Target, an N-acetyltransferase from Rhizobium: MTSNDAELLASTDRLVLRRFVPEDFVAYSAYRSLPEIYRFLYRDPPSPEEMRERFDTSLNSPFSEDGDTLRCAVIRREDGALVGDVSLTFANKAALQAELGYTSNPAYARKGYATEAAEAMITLSFEKFGFRRIFARLDAKNAGSIGVVERLGLRREALLIESDRFNGIWGDECVYAVLSREWAARAPNRAR

Starting minibinder, 63 residues: SAADYFKIAAEALKIKDKEEAVKFLDKKFEELFALNPSGESRYQMDYAREIFLSLFPKVQARR

The predicted pose of the binder on its target:
């Protein structure tokens, strides 16, 4: 990891978070094409053409205004495997808020990588980008994703009953959030 | 597994001749599909094939 990538790199014991590069596209598509990834996002999987277009757009996306998304590849240090991705989306710049997203590569699921990567991204959001509040919106039935934010100590702030619909199915949405000051209090190692 | 179809596509992209690359892809896809012939496998195989075709250099010999 180099210090010249001013906003995109973080490291953990097992992981590197970096911007996607064009060479990641095939590995990214391998998990992002799976229908199961979209079950709780209430969307169809993209076509190969849509996948390419969205990937290419994300490579060059700015991260300065509401709606902008920073998406990081989650790379396992041991072997360079792409184990998933994490993202921040500017949600309210004036209020210093961003939305956290994370997607696990199912081939590497249930190894704590999503939790480890999400923790690093939240820390980066507060320390590098100066956000005050990070939140996640999760389908109430998405136990795996809810487990990540609960292990990280995010507060459940809302349960939105039947707030979304896709293909005739109504879904409930949970909102979890954490403030910068709460994060600093939970992670004393950051003071070093 | 799904990752295997995409790994095969990545290997095929290293082959310079398009017809040879497609033969390699189809042979390996057939072998892998035979191990788990499911709708999920077909979806993954078809998707990986389309990714391969979209990335393969367009040598001017094909029109």
């Amino acid at each position: 990891m180099t210090s010249n990538d001013a906003e995109l790199l973080a490291s953990t014991d097992r992981l590197v978070l970096r911007r996607f590069v064009p060479e990641d596209f095939v590995a990214y598509s391998a998990y992002r094409s799976l229908p199961e990834i979209y079950r709780f996002l209430y969307r169809d999987p993209p076509s190969p053409e849509e996948m390419r277009e969205r990937f290419d757009t994300s490579l060059n996306s700015p991260f300065s205004e509401d709606g902008d998304t920073l998406r990081c590849a989650v790379i396992r240090r041991e072997d360079g495997a792409l184990v998933g991705d994490v993202s921040l989306t500017f949600a309210n710049k004036a209020a210093l808020q961003a939305e956290l997203g994370y997607t696990s590569n199912p081939a590497y699921a249930r190894k704590g990588y999503a939790t480890e990567a999400a923790e690093a991204m939240i820390t980066l959001s507060f320390e590098k980008f100066g956000f005050r509040r990070i939140f996640a919106r999760l389908d109430a039935k998405n136990a795996g994703s809810i487990g990540v934010v609960e292990r990280l100590g995010l507060r459940r702030e809302a349960l939105l009953i039947e707030s979304d619909r896709f293909n005739g199915i109504w879904g409930d949405e949970c909102v979890y959030a954490v403030l910068s000051r709460e994060w600093a209090a939970r992670a004393p190692n950051r003071a070093r | 597994s799904a990752a295997d179809y995409f790994k095969i596509a990545a290997e095929a992209l290293k082959i310079k001749d398009k017809e040879e690359a497609v033969k390699f892809l189809d042979k390996k896809f057939e072998e892998l599909f035979a191990l788990n012939p499911s709708g999920e496998s077909r979806y993954q195989m078809d998707y990986a094939r389309e990714i391969f075709l979209s990335l393969f250099p367009k040598v001017q010999a094909r029109r």

The site includes a largely nonpolar stretch of the target (F25, V26, S29, A30, S33, L34, P35), a loop carrying P46 and S47, and a helix bearing P48, M51, R52 and D56. The binder meets it with helices 1 and 3. All structures and outcomes here are model predictions, not experimental results. Each step mutates the reference, meaning the best design so far.

## Step 1: Positions 6, 44, 47 and 51

What do F6E, Q44Y, Y47F and I51T do together? The variant ranks worse, and the start remains the reference.

In the start, binder F6 rests on target V26, S29 and A30, binder Q44 on target L34, and binder I51 on target F25 and P48. Binder Y47 hydrogen-bonds to the target's loop. The variant cannot be placed reliably. Losing nonpolar surface or the tyrosine hydroxyl may matter, but no single mutation can be blamed.

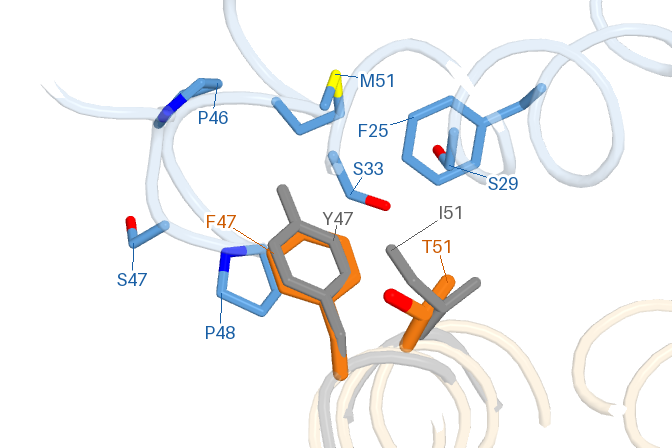
Y47F and I51T overlaid on the reference pose, with old side chains gray, new ones orange, and target residues including F25, S33 and P48 blue. Here and below, any dashes link polar atoms that lie close in one sampled model; the text goes by what most predictions agree on, which may be fewer bonds.

## Step 2: Position 55

How does L55E fare on helix 3? It ranks far better and becomes the reference.

Leucine lies against target F25 and R52. Glutamate keeps the F25 contact and forms a salt bridge with R52. Its short carbon stem and charged tip probably suit a spot where an aromatic ring neighbors a positive charge.

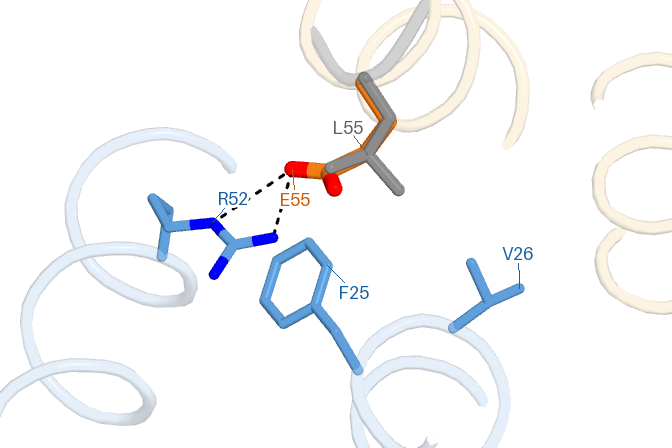
L55E beside target F25, V26 and R52.

## Step 3: Position 47

What follows from Y47V? The design is far less likely to bind, by the model, so tyrosine stays.

Binder Y47 nestles among target S33, S47, P48 and M51 and hydrogen-bonds to the backbone of P46 and S47. With valine, no dependable complex emerges, plausibly because it has neither the ring's reach nor a hydroxyl.

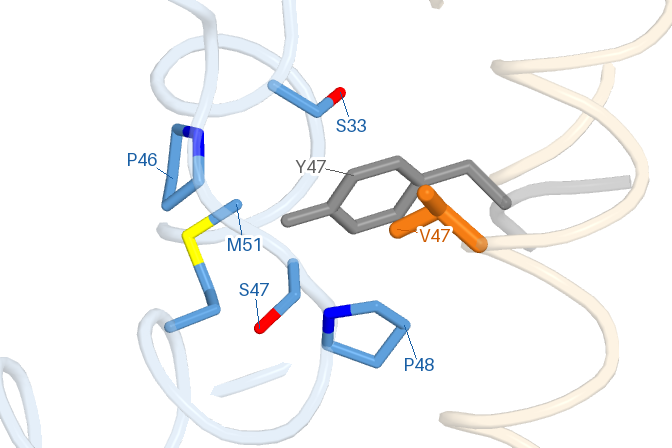
Y47V among target S33, P46, S47, P48 and M51.

## Step 4: Aspartate at 58

Does the charge reversal K58D help or hurt? It ranks worse and is dropped.

Binder K58 sits near the like charge of target R52, yet aspartate finds no lasting partner. Elsewhere, binder L13 and I51 gain contacts around target V26, while binder Y43 loses target S33 and P35, and binder E55 leaves target F25. Removing a possible repulsion is apparently not enough.

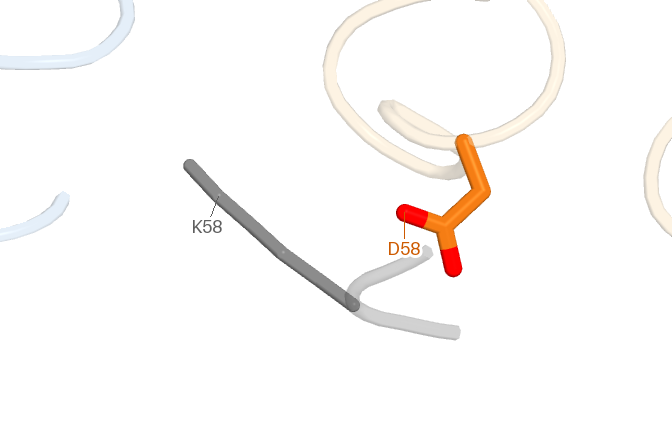
K58D, with the old binder overlaid on the new pose and no target residue close enough to draw.

## Step 5: Arginine at 58

And K58R, which keeps the charge? It is computed to be highly favorable and is carried forward.

Arginine remains near the charge of target R52, but now lies against that residue and forms a salt bridge with target D56. Binder Y47 adds contact with target P46, and binder I51 with target V26 and S29. Arginine's length and flat, charged head probably allow a pairing that lysine misses.

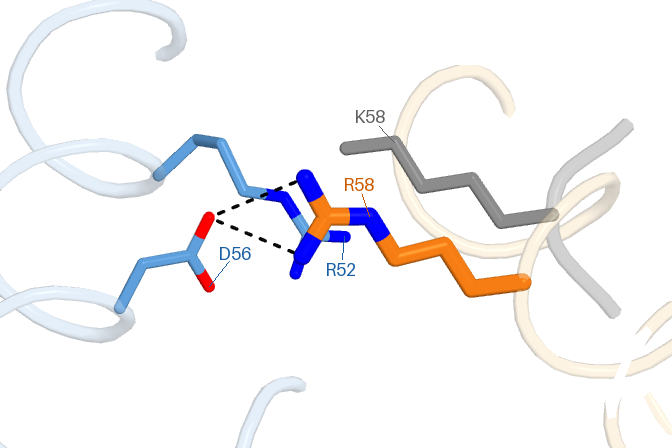
K58R beside target R52 and D56.

## Step 6: Positions 2, 6, 47 and 58

Where does the combination of A2Y, F6Y, Y47A and R58V land? It ranks far worse, leaving the reference unchanged.

Binder A2 only grazes target L34, but binder F6, Y47 and R58 are well engaged, and the variant has no trustworthy pose. Removing the Y47 ring echoes step 3, though these mutations cannot be judged separately here.

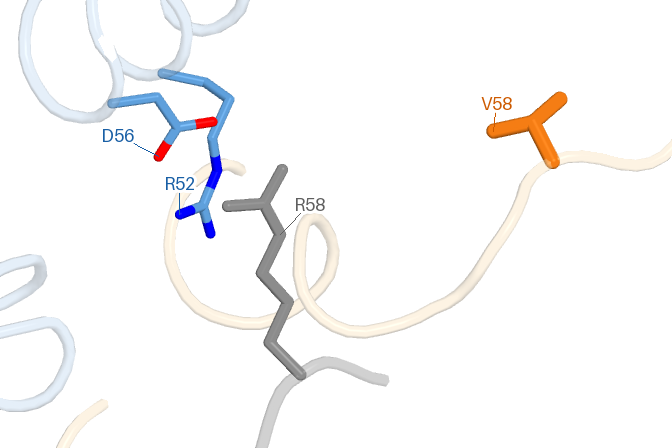
R58V overlaid on the reference pose near target R52 and D56.

## Step 7: Glutamine at 3

What does A3Q do on helix 1? The design ranks about the same, so the reference keeps alanine.

Alanine makes no consistent contact, whereas glutamine touches target A30 and L34 and hydrogen-bonds to target N105. These added contacts do not explain the unchanged ranking.

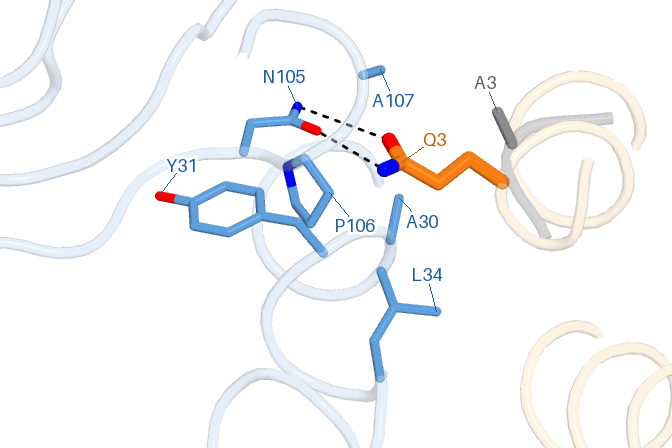
A3Q near target A30, Y31, L34 and N105.

## Step 8: Glutamine at 55

How does E55Q compare? By the model, it makes binding far less likely, and glutamate is retained.

Glutamine touches target F25 and V26 but forms no salt bridge with target R52. Binder L13 gains target V26 as binder F6 loses it, and binder Y43 loses target S33 and P35. Since both leucine and the similarly shaped glutamine trail glutamate, the negative charge probably matters.

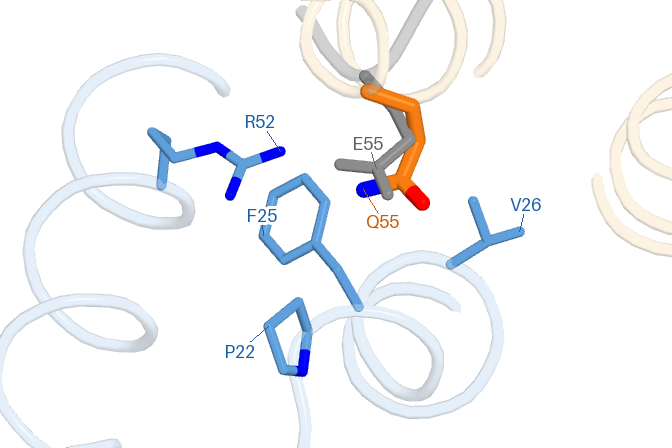
E55Q with target P22, F25, V26 and R52.

## Step 9: Valine at 58

What about R58V on its own? It is computed to be unfavorable and is not kept.

Valine only brushes target R52 and cannot replace arginine's salt bridge to target D56. It is likely too short, as well as uncharged, for this position.

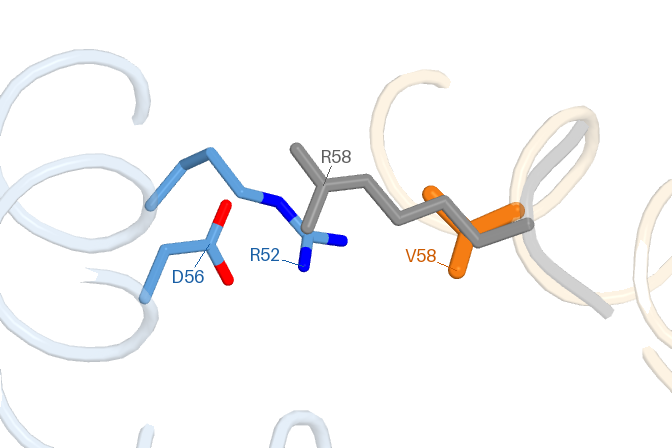
R58V next to target R52 and D56.

## Step 10: Glutamate at 58

Which way does R58E move the design? It ranks far worse, so arginine remains.

Glutamate holds neither target R52 nor D56. Binder Y43 also loses its hydrogen bond to target S33, and binder R62 parts from target P22 and E23. Repulsion from D56 could explain why both acids tried here fare poorly despite the nearby R52.

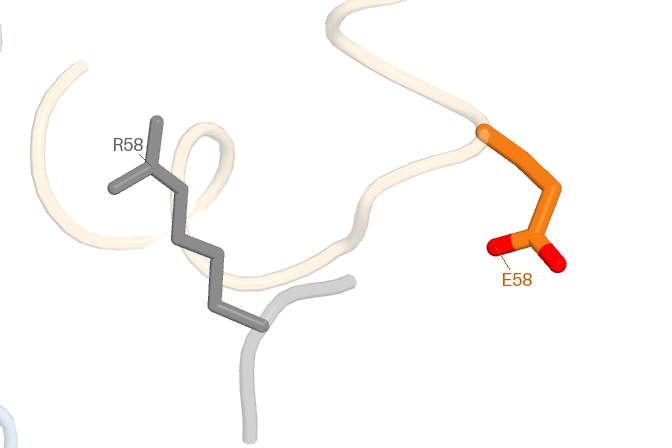
R58E, with the old binder overlaid on the new pose and no target residue within drawing distance.

## Step 11: Positions 2, 3, 40 and 44

What comes of A2L, A3Q, E40L and Q44I together? The variant is more likely to bind, by the model, and all four enter the reference.

The old residues make little or no contact. Now binder L2 and I44 press on target L34, and binder L40 on target P35. Binder Q3 meets target A30, Y31 and L34 and hydrogen-bonds to N105. Binder Y43 gives up its bond to target S33, and binder R62 its contact with target P22. Covering the nonpolar L34 and P35 plausibly outweighs those losses, but the credit belongs to the group.

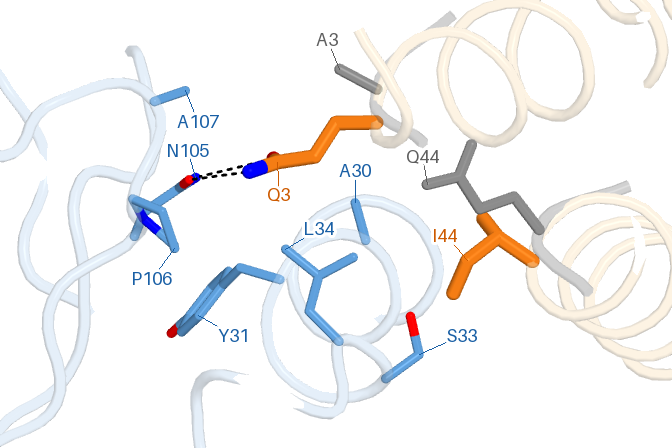
A3Q and Q44I around target A30, Y31, L34 and N105.

## Step 12: Leucine at 3

What is the effect of Q3L? The variant ranks worse and is set aside.

Leucine keeps target A30 and reaches A107, but loses Y31, L34 and the hydrogen bond to N105. This corner of the target may prefer a polar tip.

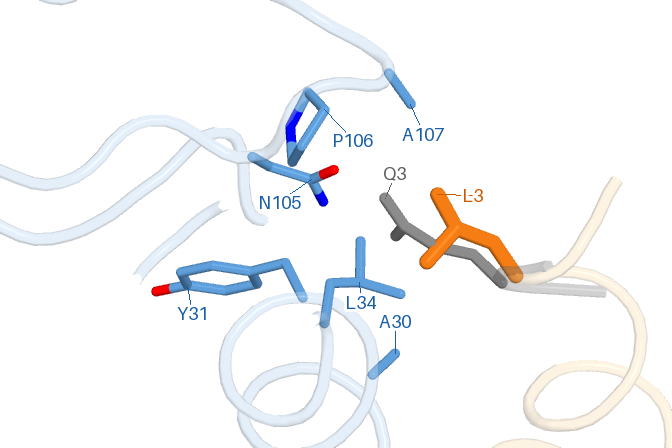
Q3L near target A30, L34, N105 and A107.

## Step 13: Positions 6, 47, 50 and 51

How do F6K, Y47I, E50N and I51S fare as a set? They are computed to be highly unfavorable, and none is kept.

In the reference, binder F6 and I51 cover target V26 and S29, while binder Y47, E50 and I51 surround target P48. The model cannot settle on a pose for the variant. Disrupting this largely nonpolar center is a likely cause, though individual effects are unknown.

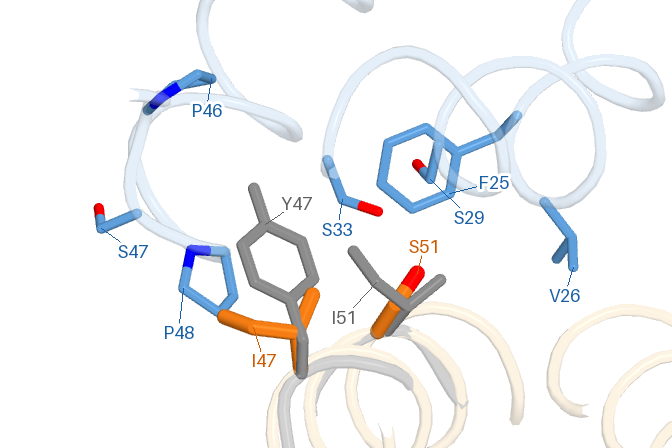
Y47I and I51S overlaid on the reference pose near target F25, V26, S33 and P48.

## Step 14: Glycine at 3

What happens with Q3G? Binding is less likely, by the model, so glutamine stays.

Glycine keeps none of glutamine's contacts with target A30, Y31, L34 and N105, and it may also loosen the helix. Because alanine matches glutamine in step 7, the cost could reflect helix stability or the changed neighbors as well as lost contacts.

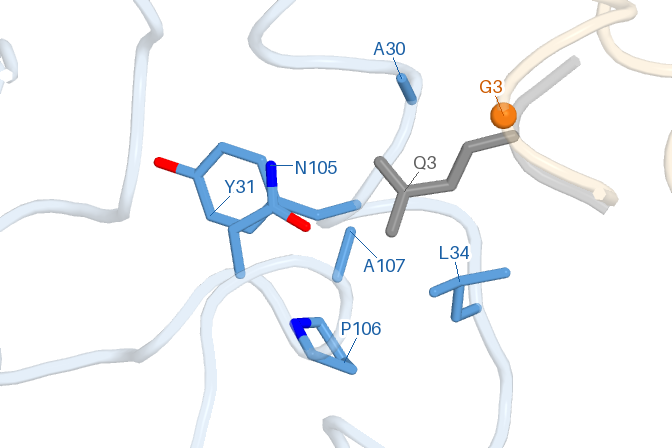
Q3G facing target A30, Y31, L34 and N105.

## Step 15: Positions 2, 6, 40 and 55

Where do L2F, F6D, L40I and E55Y leave the design? It ranks far worse, and the reference stands.

Binder L2 and L40 had covered target L34 and P35. F6D puts a charge where a ring met target V26 and A30, and E55Y removes the partner of target R52. Either could hurt, but with combined mutations and no reliable pose, the cause stays uncertain.

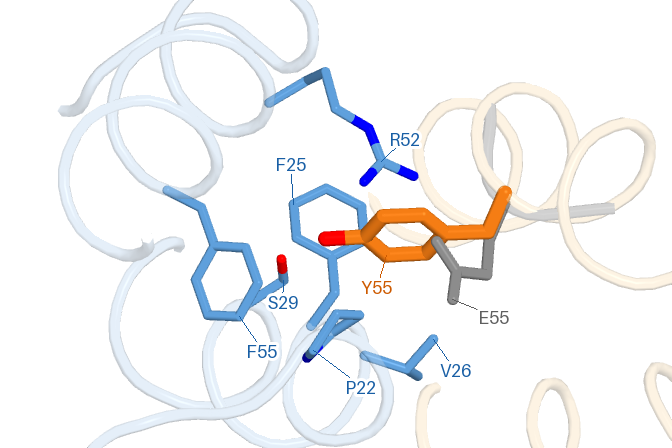
E55Y overlaid on the reference pose near target F25, V26 and R52.

## What the target favors

The best design carries A2L, A3Q, E40L, Q44I, L55E and K58R. It ranks far better than the start, and its interface is confidently predicted.

Its sequence: SLQDYFKIAAEALKIKDKEEAVKFLDKKFEELFALNPSGLSRYIMDYAREIFLSEFPRVQARR

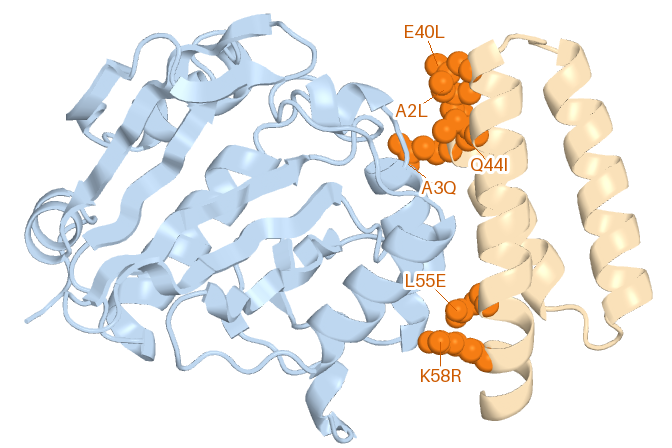
The final complex, with the target pale blue, the binder pale orange and side chains that differ from the start as orange spheres.

The predictions favor tyrosine at binder position 47, reaching the backbone of target P46 and S47. They also favor glutamate at 55 to pair with target R52, and arginine at 58 to pair with target D56. Nonpolar binder F6 and I51 cover the patch around target V26, although they are only ever mutated alongside other positions.

At the edge, the model favors binder L2, L40 and I44 over target L34 and P35, as a group with binder Q3. In that setting, glutamine at 3 is preferred to leucine or glycine.

The predictions disfavor shrinking residue 47, neutralizing 55, and placing an acid or valine at 58. Charged residues at 6 and small polar ones at 51 also call for caution, since they appear only in combinations that rank worse.